Let's begin with a phenylalanine, the only one in our target, an OmpR/PhoB-type domain-containing protein. It sits at the end of a helix, near a second helix rich in alanine and valine, and our binder, a nanobody, lies across both. Every structure and outcome we discuss is a model's prediction, plausible but untested by experiment.

Here is the target: MSSTAPAPSPSLSALSEADLAVLRVLVERSGKITSRDDLNKLAGLSGSQRRCEAVLVNLRKVFGEGAIVTIRRRGWMLDNSVAAVAIALINSL

And here is the starting nanobody: EVQLVESGGGLVQPGGSLRLSCAASGRTSSIDVMGWFRQAPGQEREFVALIFLRDGRTDYSDSAKGRFTISRDNAKNTVYLQMNSLKPEDTGVYFCAAWALGFNGARYWGQGTQVTVSS

Predicted structure:
């Protein structure tokens, strides 16, 4: 049997460049709350028509309900368990 | 629609070993990643180990590296956590987790199994 290297995960191929940028910021800031302004700035969304909320909705679809924790009046944080999975996925790119 | 059942927890002395099992049932063909997390009283649930079911790639927390090994038996839809050189700080409830990633992603948790490392 020839080599059977697996295809890239469908979950990562479903993420846009903006989605991945936001995911990387949330992973990098794991355990910390990231404000709307910081998220837009660090993920490079400030010159975009897209809003970080739309990206966060898509990330929840990919990783499951509860993946993104909303902290009222402060921002968002990646769920601890999802952060571990996201790190492993990003490193496999 | 996926159920996870952990087993293998117990009381063990420092330096001892335990092997945890997590059997998945239901729509298991959609699961991409399985892993182990643990929670001590008053603490947040903490990452221990992950395995990607299709290629067998693994990742470990710093505290687990060198002492714990995650493995899989795809025929049985089961993952294992071999825990060696156990320390009191490894005490906690160990939860199996699984992810179906993609368009309708989902995360599943088991009920947990207690591991107690004590004299």
């Amino acid at each position: 049997m020839s080599s059977t290297a697996p295809a890239p995960s469908p979950s990562l191929s479903a993420l846009s460049e903006a989605d991945l940028a936001v995911l990387r910021v949330l992973v990098e800031r794991s355990g910390k709350i990231t404000s709307r302004d910081d998220l837009n700035k660090l993920a490079g969304l400030s010159g975009s028509q897209r809003r970080c909320e739309a990206v966060l909705v898509n990330l929840r679809k990919v990783f499951g309900e509860g993946a993104i924790v909303t902290i009222r009046r402060r921002g968002w944080m990646l769920d601890n368990s999802v952060a571990a999975v996201a790190i492993a996925l990003i490193n496999s790119l | 629609e996926v159920q996870l059942v952990e087993s293998g927890g117990g009381l063990v002395q420092p330096g001892g070993s335990l092997r945890l099992s997590c059997a998945a049932s239901g729509r298991t063909s959609s699961i991409d990643v399985m892993g182990w997390f643990r929670q001590a009283p008053g603490q947040e649930r903490e990452f221990v180990a992950l395995i990607f079911l299709r290629d067998g790639r693994t990742d470990y927390s710093d505290s687990a590296k060198g002492r714990f090994t995650i493995s899989r038996d795809n025929a049985k839809n089961t993952v294992y956590l071999q825990m060696n050189s156990l320390k009191p700080e490894d005490t906690g409830v160990y939860f199996c987790a699984a992810w179906a990633l993609g368009f309708n992603g989902a995360r599943y948790w088991g009920q947990g199994t207690q591991v107690t490392v004590s004299s």

We number each chain sequentially, without an antibody scheme. At the start, the binder's CDR3 rests Leu101 against that phenylalanine, Phe63, and Trp99 against target Ser81 and Val85, while its Arg107 forms a salt bridge with target Asp79. Framework and CDR2 side chains cover the target helix from Asn80 to Ser92. This is our first working design.

## Design 1: F52L and D59T

With F52L and D59T in CDR2, the nanobody scores about level with the working design, so neither is kept. Binder Phe52 lies against target Ala88 and Leu89, whereas leucine holds only Leu89. Binder position 59 grazes Ala88 either way. A new hydrogen bond from binder Arg57 to the target's Ser92 backbone may offset the lost packing.

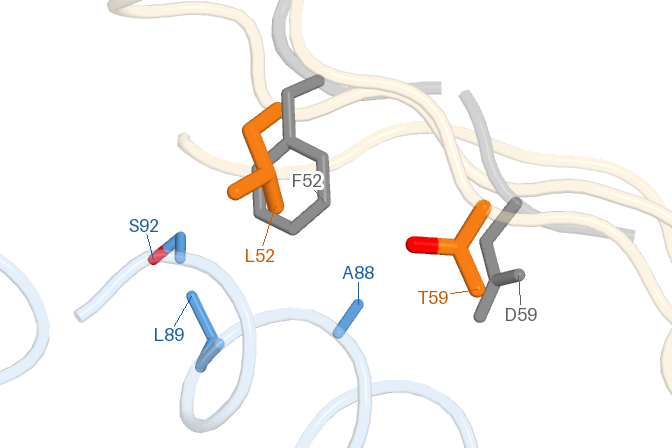
F52L and D59T near target Ala88, Leu89 and Ser92, with old side chains gray, new ones orange and target residues blue. Throughout, dashed lines are the polar contacts of just the one model drawn; the text follows the consensus of the predictions, so the two can differ.

## Design 2: D55N and W99R

Pairing D55N in CDR2 with W99R in CDR3 is predicted to diminish binding sharply. The model finds no reliable placement, leaving us only the old contacts. Binder Asp55 has no lasting partner, while Trp99 covers target Ser81 and Val85. Burying a charge against valine could be costly, though we cannot separate the mutations.

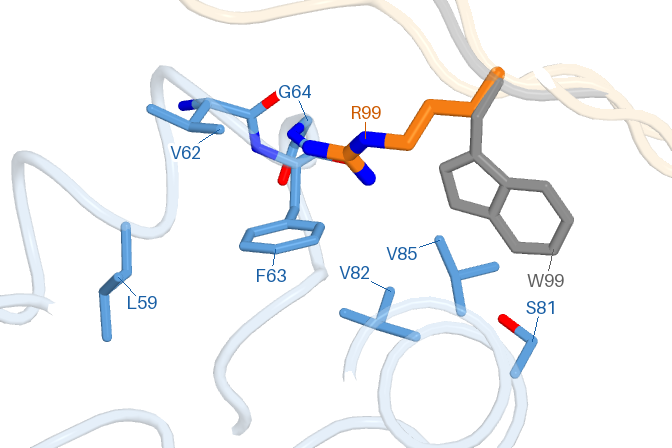
W99R laid onto the earlier design's pose, near target Phe63, Ser81 and Val85.

## Design 3: G102A and N104E

Next come G102A and N104E, both in CDR3, and they score far below the working design. Binder Gly102 makes a backbone-to-backbone hydrogen bond with target Val62, which the alanine variant loses. Binder position 104 only brushes target Lys61, before and after. Perhaps this loop relies on a shape that glycine adopts easily.

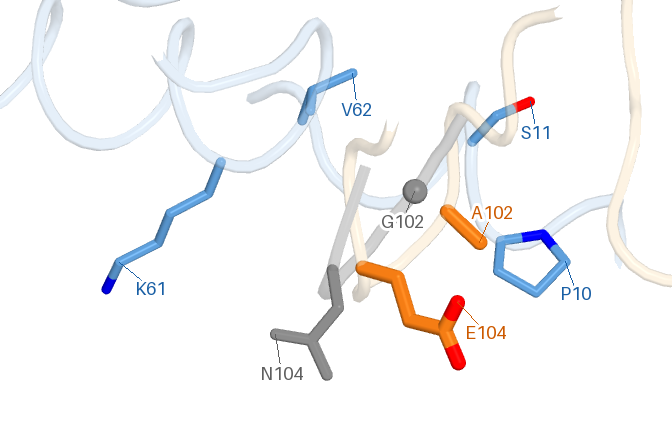
G102A and N104E beside target Pro10, Ser11, Lys61 and Val62.

## Design 4: D55S and A106K

D55S in CDR2 and A106K in CDR3 leave predicted binding essentially unchanged, and the working design stays. The serine just reaches target Pro6, and the lysine skims target Gly64, as the alanine does. Both seem peripheral. Binder Arg57 gains a hydrogen bond to the target's Ala88 backbone, with no evident net benefit.

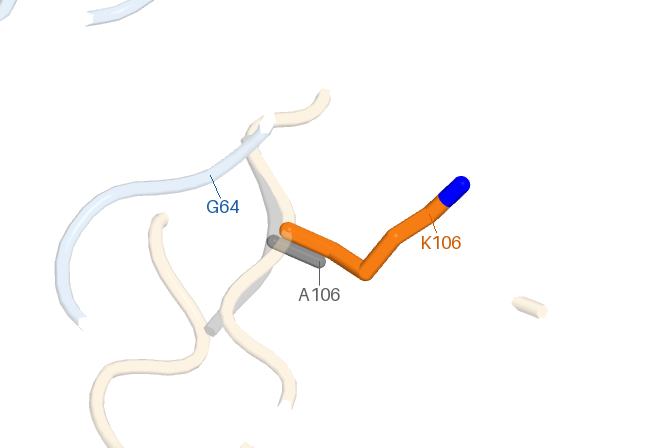
A106K next to target Gly64.

## Design 5: D59L and A106Y

The design carrying D59L in CDR2 and A106Y in CDR3 underperforms in silico. Where binder Asp59 hardly reaches target Ala88, leucine settles against both Ile87 and Ala88, and the tyrosine merely grazes target Gly64. Extra hydrophobic packing sounds helpful, so the contacts don't explain this result.

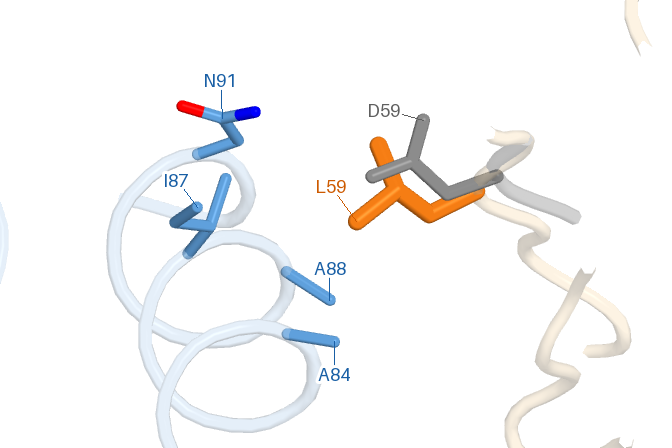
D59L among target Ala84, Ile87, Ala88 and Asn91.

## Design 6: L50V and R107K

With L50V in CDR2 and R107K in CDR3, the modelled interaction gets much weaker. Lysine preserves the arginine's salt bridge to target Asp79 and its hydrogen bond to Ser81. Valine, however, loses the leucine's hold on target Ala84 and Val85 and only brushes Ala88. It may leave a gap over the helix, but either mutation could contribute.

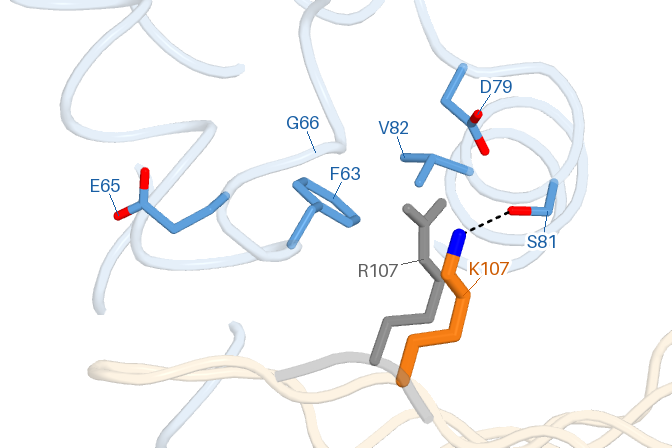
R107K with target Asp79, Ser81 and their neighbors.

## Design 7: D32N and L101I

D32N in CDR1 and L101I in CDR3 are together predicted to boost binding, and this becomes the working design. Binder Asp32 has no stable contact, but asparagine lies against target Ala7 and Pro10 and hydrogen-bonds to the Pro8 backbone. Its amide can donate a hydrogen bond, which a charged aspartate cannot.

The isoleucine keeps target Phe63 and trades Ser11 and Leu89 for Pro10 and Val85. Binder Val33 and Phe52 also reach target Pro10, and binder Leu53 meets target Pro6. The pair appears to draw the target's proline-rich N-terminal tail into the interface.

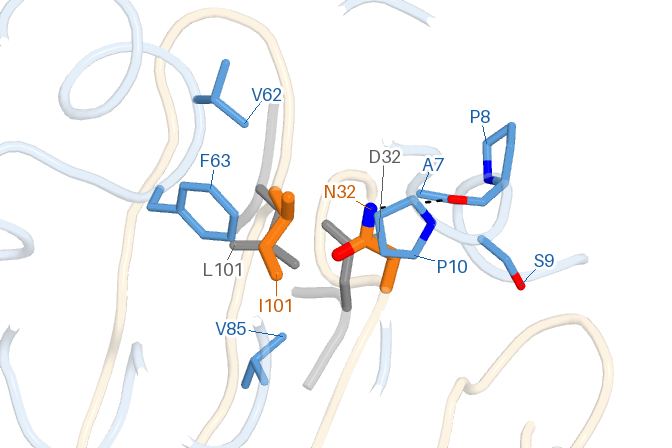
L101I and D32N with target Ala7, Pro8, Pro10, Phe63 and Val85.

## Design 8: F103N and R107Y

Adding F103N and R107Y in CDR3 gives a nanobody that outperforms the working design in silico, and we carry both forward. Binder position 103 remains in only glancing contact with target Lys61. The tyrosine replaces the salt bridge to target Asp79 with a hydrogen bond, bonds to the Gly66 backbone, and rests on Gly66, Ala67, Ser81 and Val82. A ring tipped with a hydroxyl plausibly suits this partly polar patch, although the mutations arrive together.

Meanwhile, binder Trp99 exchanges its packing against target Ser81 for a hydrogen bond to that residue's backbone, and binder Arg54 leaves target Pro8.

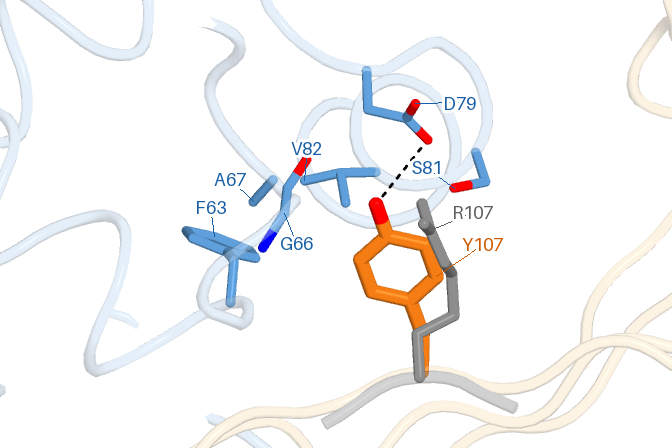
R107Y with target Gly66, Ala67, Asp79, Ser81 and Val82.

## Design 9: N103F and Y107P

With N103F and Y107P in CDR3, we expect a much weaker binder. No dependable complex emerges. The phenylalanine simply restores a starting residue, whereas proline cannot supply the tyrosine's hydrogen bonds to target Gly66 and Asp79 and may also distort the loop.

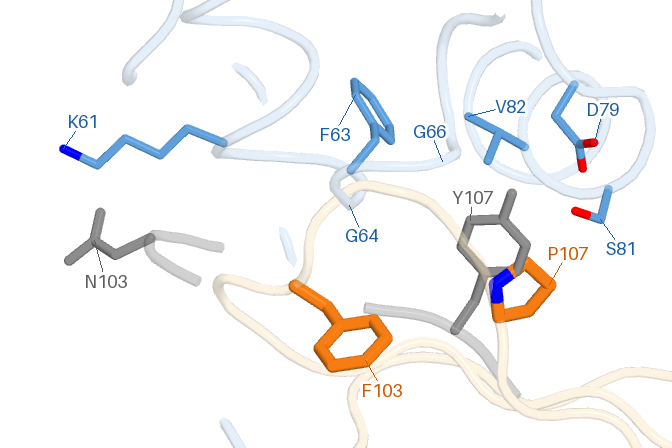
Y107P and N103F laid onto the earlier design's pose, near target Lys61, Gly66 and Asp79.

## Design 10: D59E and Y107W

D59E in CDR2 combined with Y107W in CDR3 scores far below the working design. Again, the model cannot place the nanobody with confidence. Binder Asp59 by now rests on target Ala88, where a longer acid might fit poorly. Tryptophan lacks the tyrosine's hydroxyl and might crowd target Gly66 and Asp79.

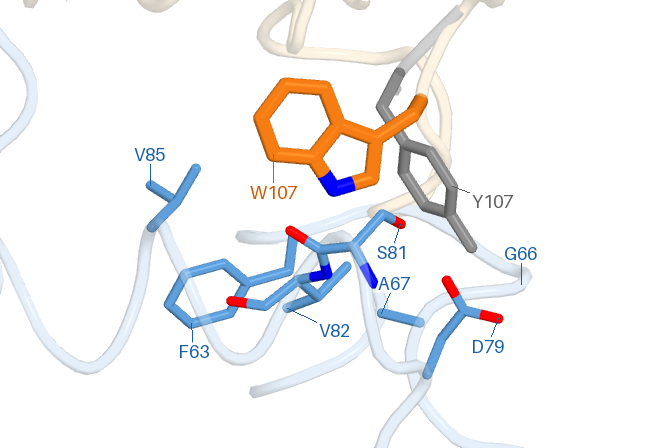
Y107W superimposed on the earlier design's pose, beside target Gly66, Ala67, Asp79 and Val82.

## Design 11: N32D and Y107R

N32D and Y107R restore starting residues in CDR1 and CDR3, and the modelled interaction gets weaker. Arginine recovers its salt bridge to target Asp79 and its hydrogen bond to Ser81, but the aspartate only skims target Pro10. Binder Val33 also loses Pro10, and binder Leu53 and Arg54 lose contacts with target Pro6. The salt bridge apparently cannot make up for a looser tail and the missing ring.

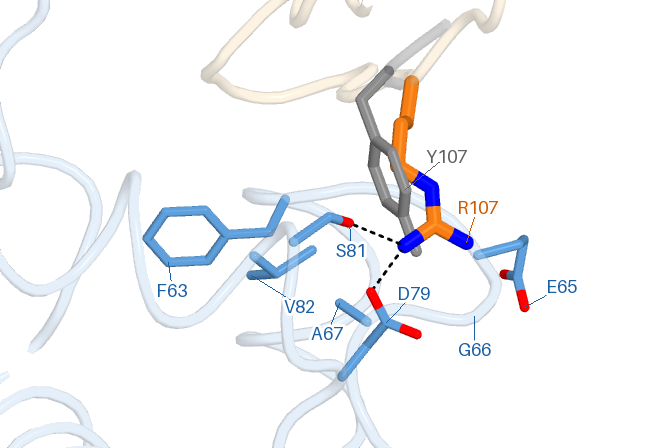
Y107R near target Gly66, Asp79 and Ser81.

## Design 12: L53F and G102F

Now take L53F in CDR2 with G102F in CDR3, a pair that underperforms badly in silico. Binder Phe102 keeps the backbone bond to target Val62 and adds packing against Pro10, Ser11, Ala14 and Val62. Yet binder positions 53 and 54 let go of target Pro6, with Arg54 moving to target Ser9, and binder Asn32 loses target Ala7. The added bulk may displace the tail.

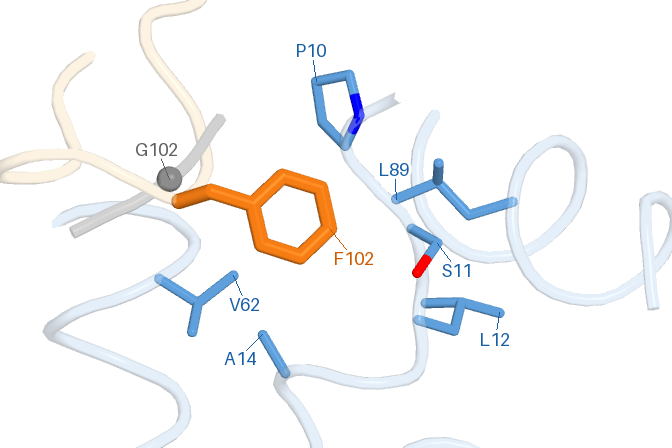
G102F among target Pro10, Ser11, Ala14 and Val62.

## Design 13: V33D

A single CDR1 mutation, V33D, is predicted to diminish binding greatly. Binder Val33 sits against target Pro10 and Val85, and with aspartate there is no trustworthy pose. A carboxylate here would probably have to shed water without finding a polar partner in return.

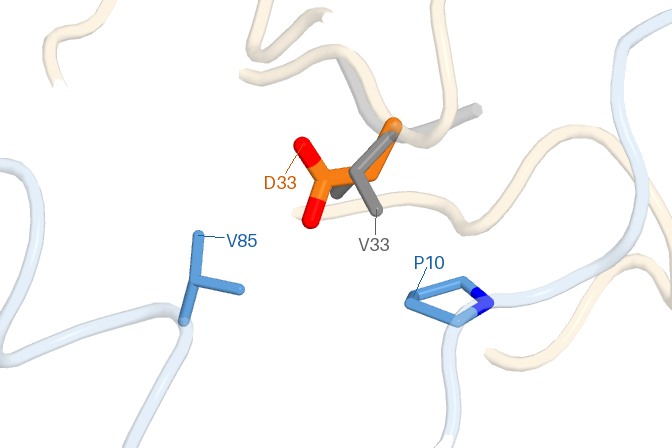
V33D laid onto the earlier design's pose, with target Pro10 and Val85.

## Design 14: W99F

W99F, alone in CDR3, is expected to make a stronger binder, and it joins the working design. Phenylalanine gives up the tryptophan's hydrogen bond to the target's Ser81 backbone, but lies against both Ser81 and Val85. Nearby, binder Phe37 gains target Ala84, while binder Leu50 and Tyr107 lose target Ala88 and Ser81, respectively. The smaller ring may fit the helix well enough to outweigh those losses.

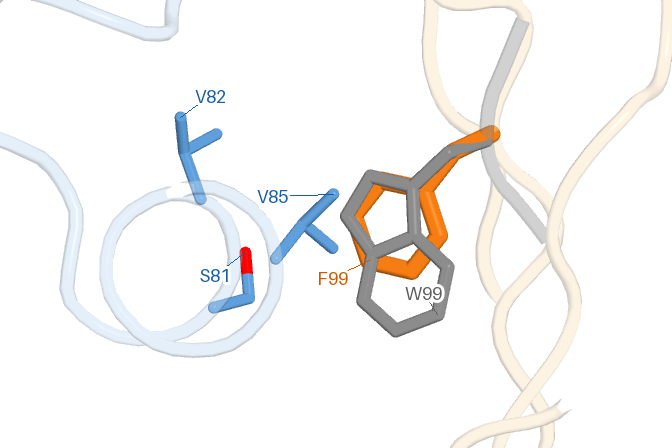
W99F beside target Ser81, Val82 and Val85.

## Design 15: I101G

With I101G in CDR3, the modelled interaction gets far weaker. Binder Ile101 links target Pro10, Phe63 and Val85, and without its side chain the model settles on no convincing arrangement. Glycine likely leaves a hollow where the tail and helices meet, and it may loosen the loop too.

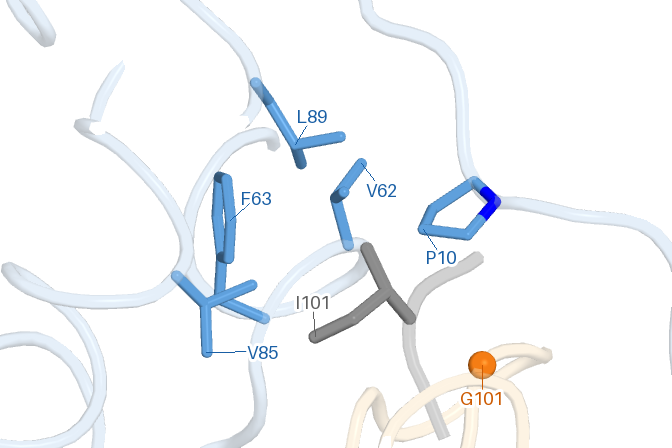
I101G placed on the earlier design's pose, amid target Pro10, Phe63 and Val85.

## Design 16: N32W and R54Q

The combination of N32W in CDR1 and R54Q in CDR2 scores far below the working design. Tryptophan leaves the asparagine's contacts on the tail for target Leu89. Glutamine loses the arginine's packing and hydrogen bond at target Pro6 and only grazes Ser9. Binder Val33, Phe52 and Leu53 lose tail contacts too, suggesting that this whole region comes loose.

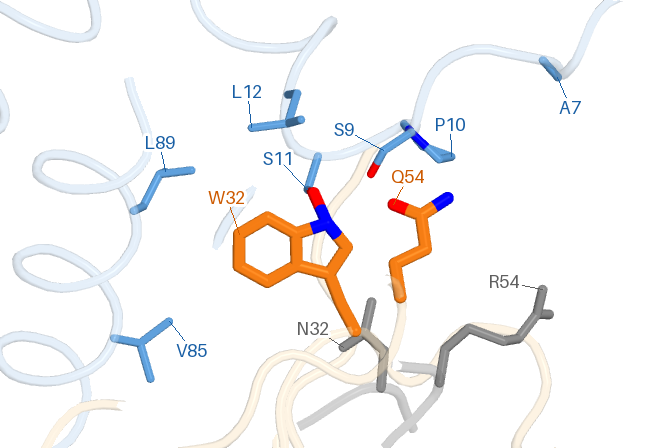
N32W and R54Q with target Ala7, Ser9, Pro10 and Leu89.

## Design 17: L50R and D55T

L50R and D55T, both in CDR2, are predicted to diminish binding severely. No reliable pose results. Binder Asp55 only brushes target Ser9, while binder Leu50 covers target Ala84 and Val85, a nonpolar surface that seems ill suited to a long, charged arginine.

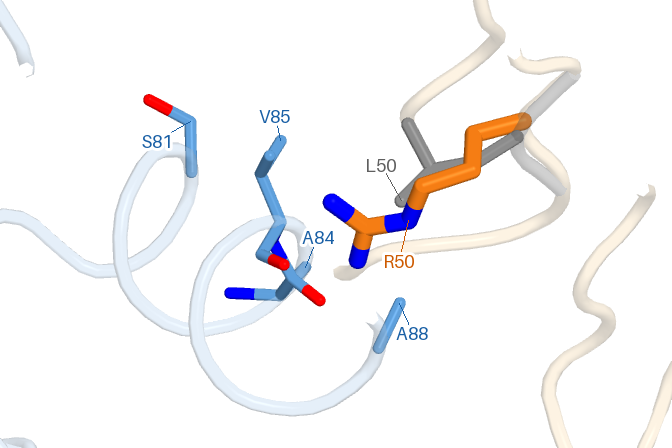
L50R laid onto the earlier design's pose, near target Ser81, Ala84, Val85 and Ala88.

## What this target wants

Our best nanobody is design 14, carrying D32N, W99F, L101I, F103N and R107Y. It scores far above the start, and its interface is predicted with confidence.

Here is its sequence: EVQLVESGGGLVQPGGSLRLSCAASGRTSSINVMGWFRQAPGQEREFVALIFLRDGRTDYSDSAKGRFTISRDNAKNTVYLQMNSLKPEDTGVYFCAAFAIGNNGAYYWGQGTQVTVSS

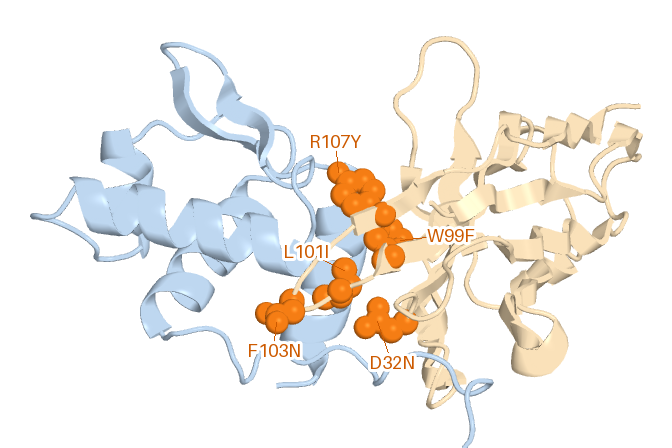
The whole final complex, with the target pale blue, the binder pale orange and side chains that differ from the start as orange spheres.

So what do the predictions favor? At the center, they favor nonpolar side chains of fitting size: binder Leu50 on target Ala84 and Val85, binder Phe99 on target Ser81 and Val85, and binder Ile101 joining target Pro10, Phe63 and Val85. The framework's Phe37, Phe47 and Trp109 extend that cover along the helix.

On one flank, they favor holding the target's tail, with binder Val33 and Leu53 against its prolines and binder Asn32 and Arg54 hydrogen-bonding to its backbone. On the other, they favor binder Tyr107 over target Gly66, Ala67 and Val82, with binder Gly102 and Gly105 bonding to the backbone of target Val62 and Lys61.

The predictions argue against a charge at binder position 33 and against removing the side chain at 101. Less directly, because these mutations come in pairs, they discourage arginine at 50 or 99, a shorter side chain at 50, added bulk at 32, 53 or 102, and proline or tryptophan at 107. And added contacts alone are a poor guide: what seems to matter is keeping the tail and both helices engaged together.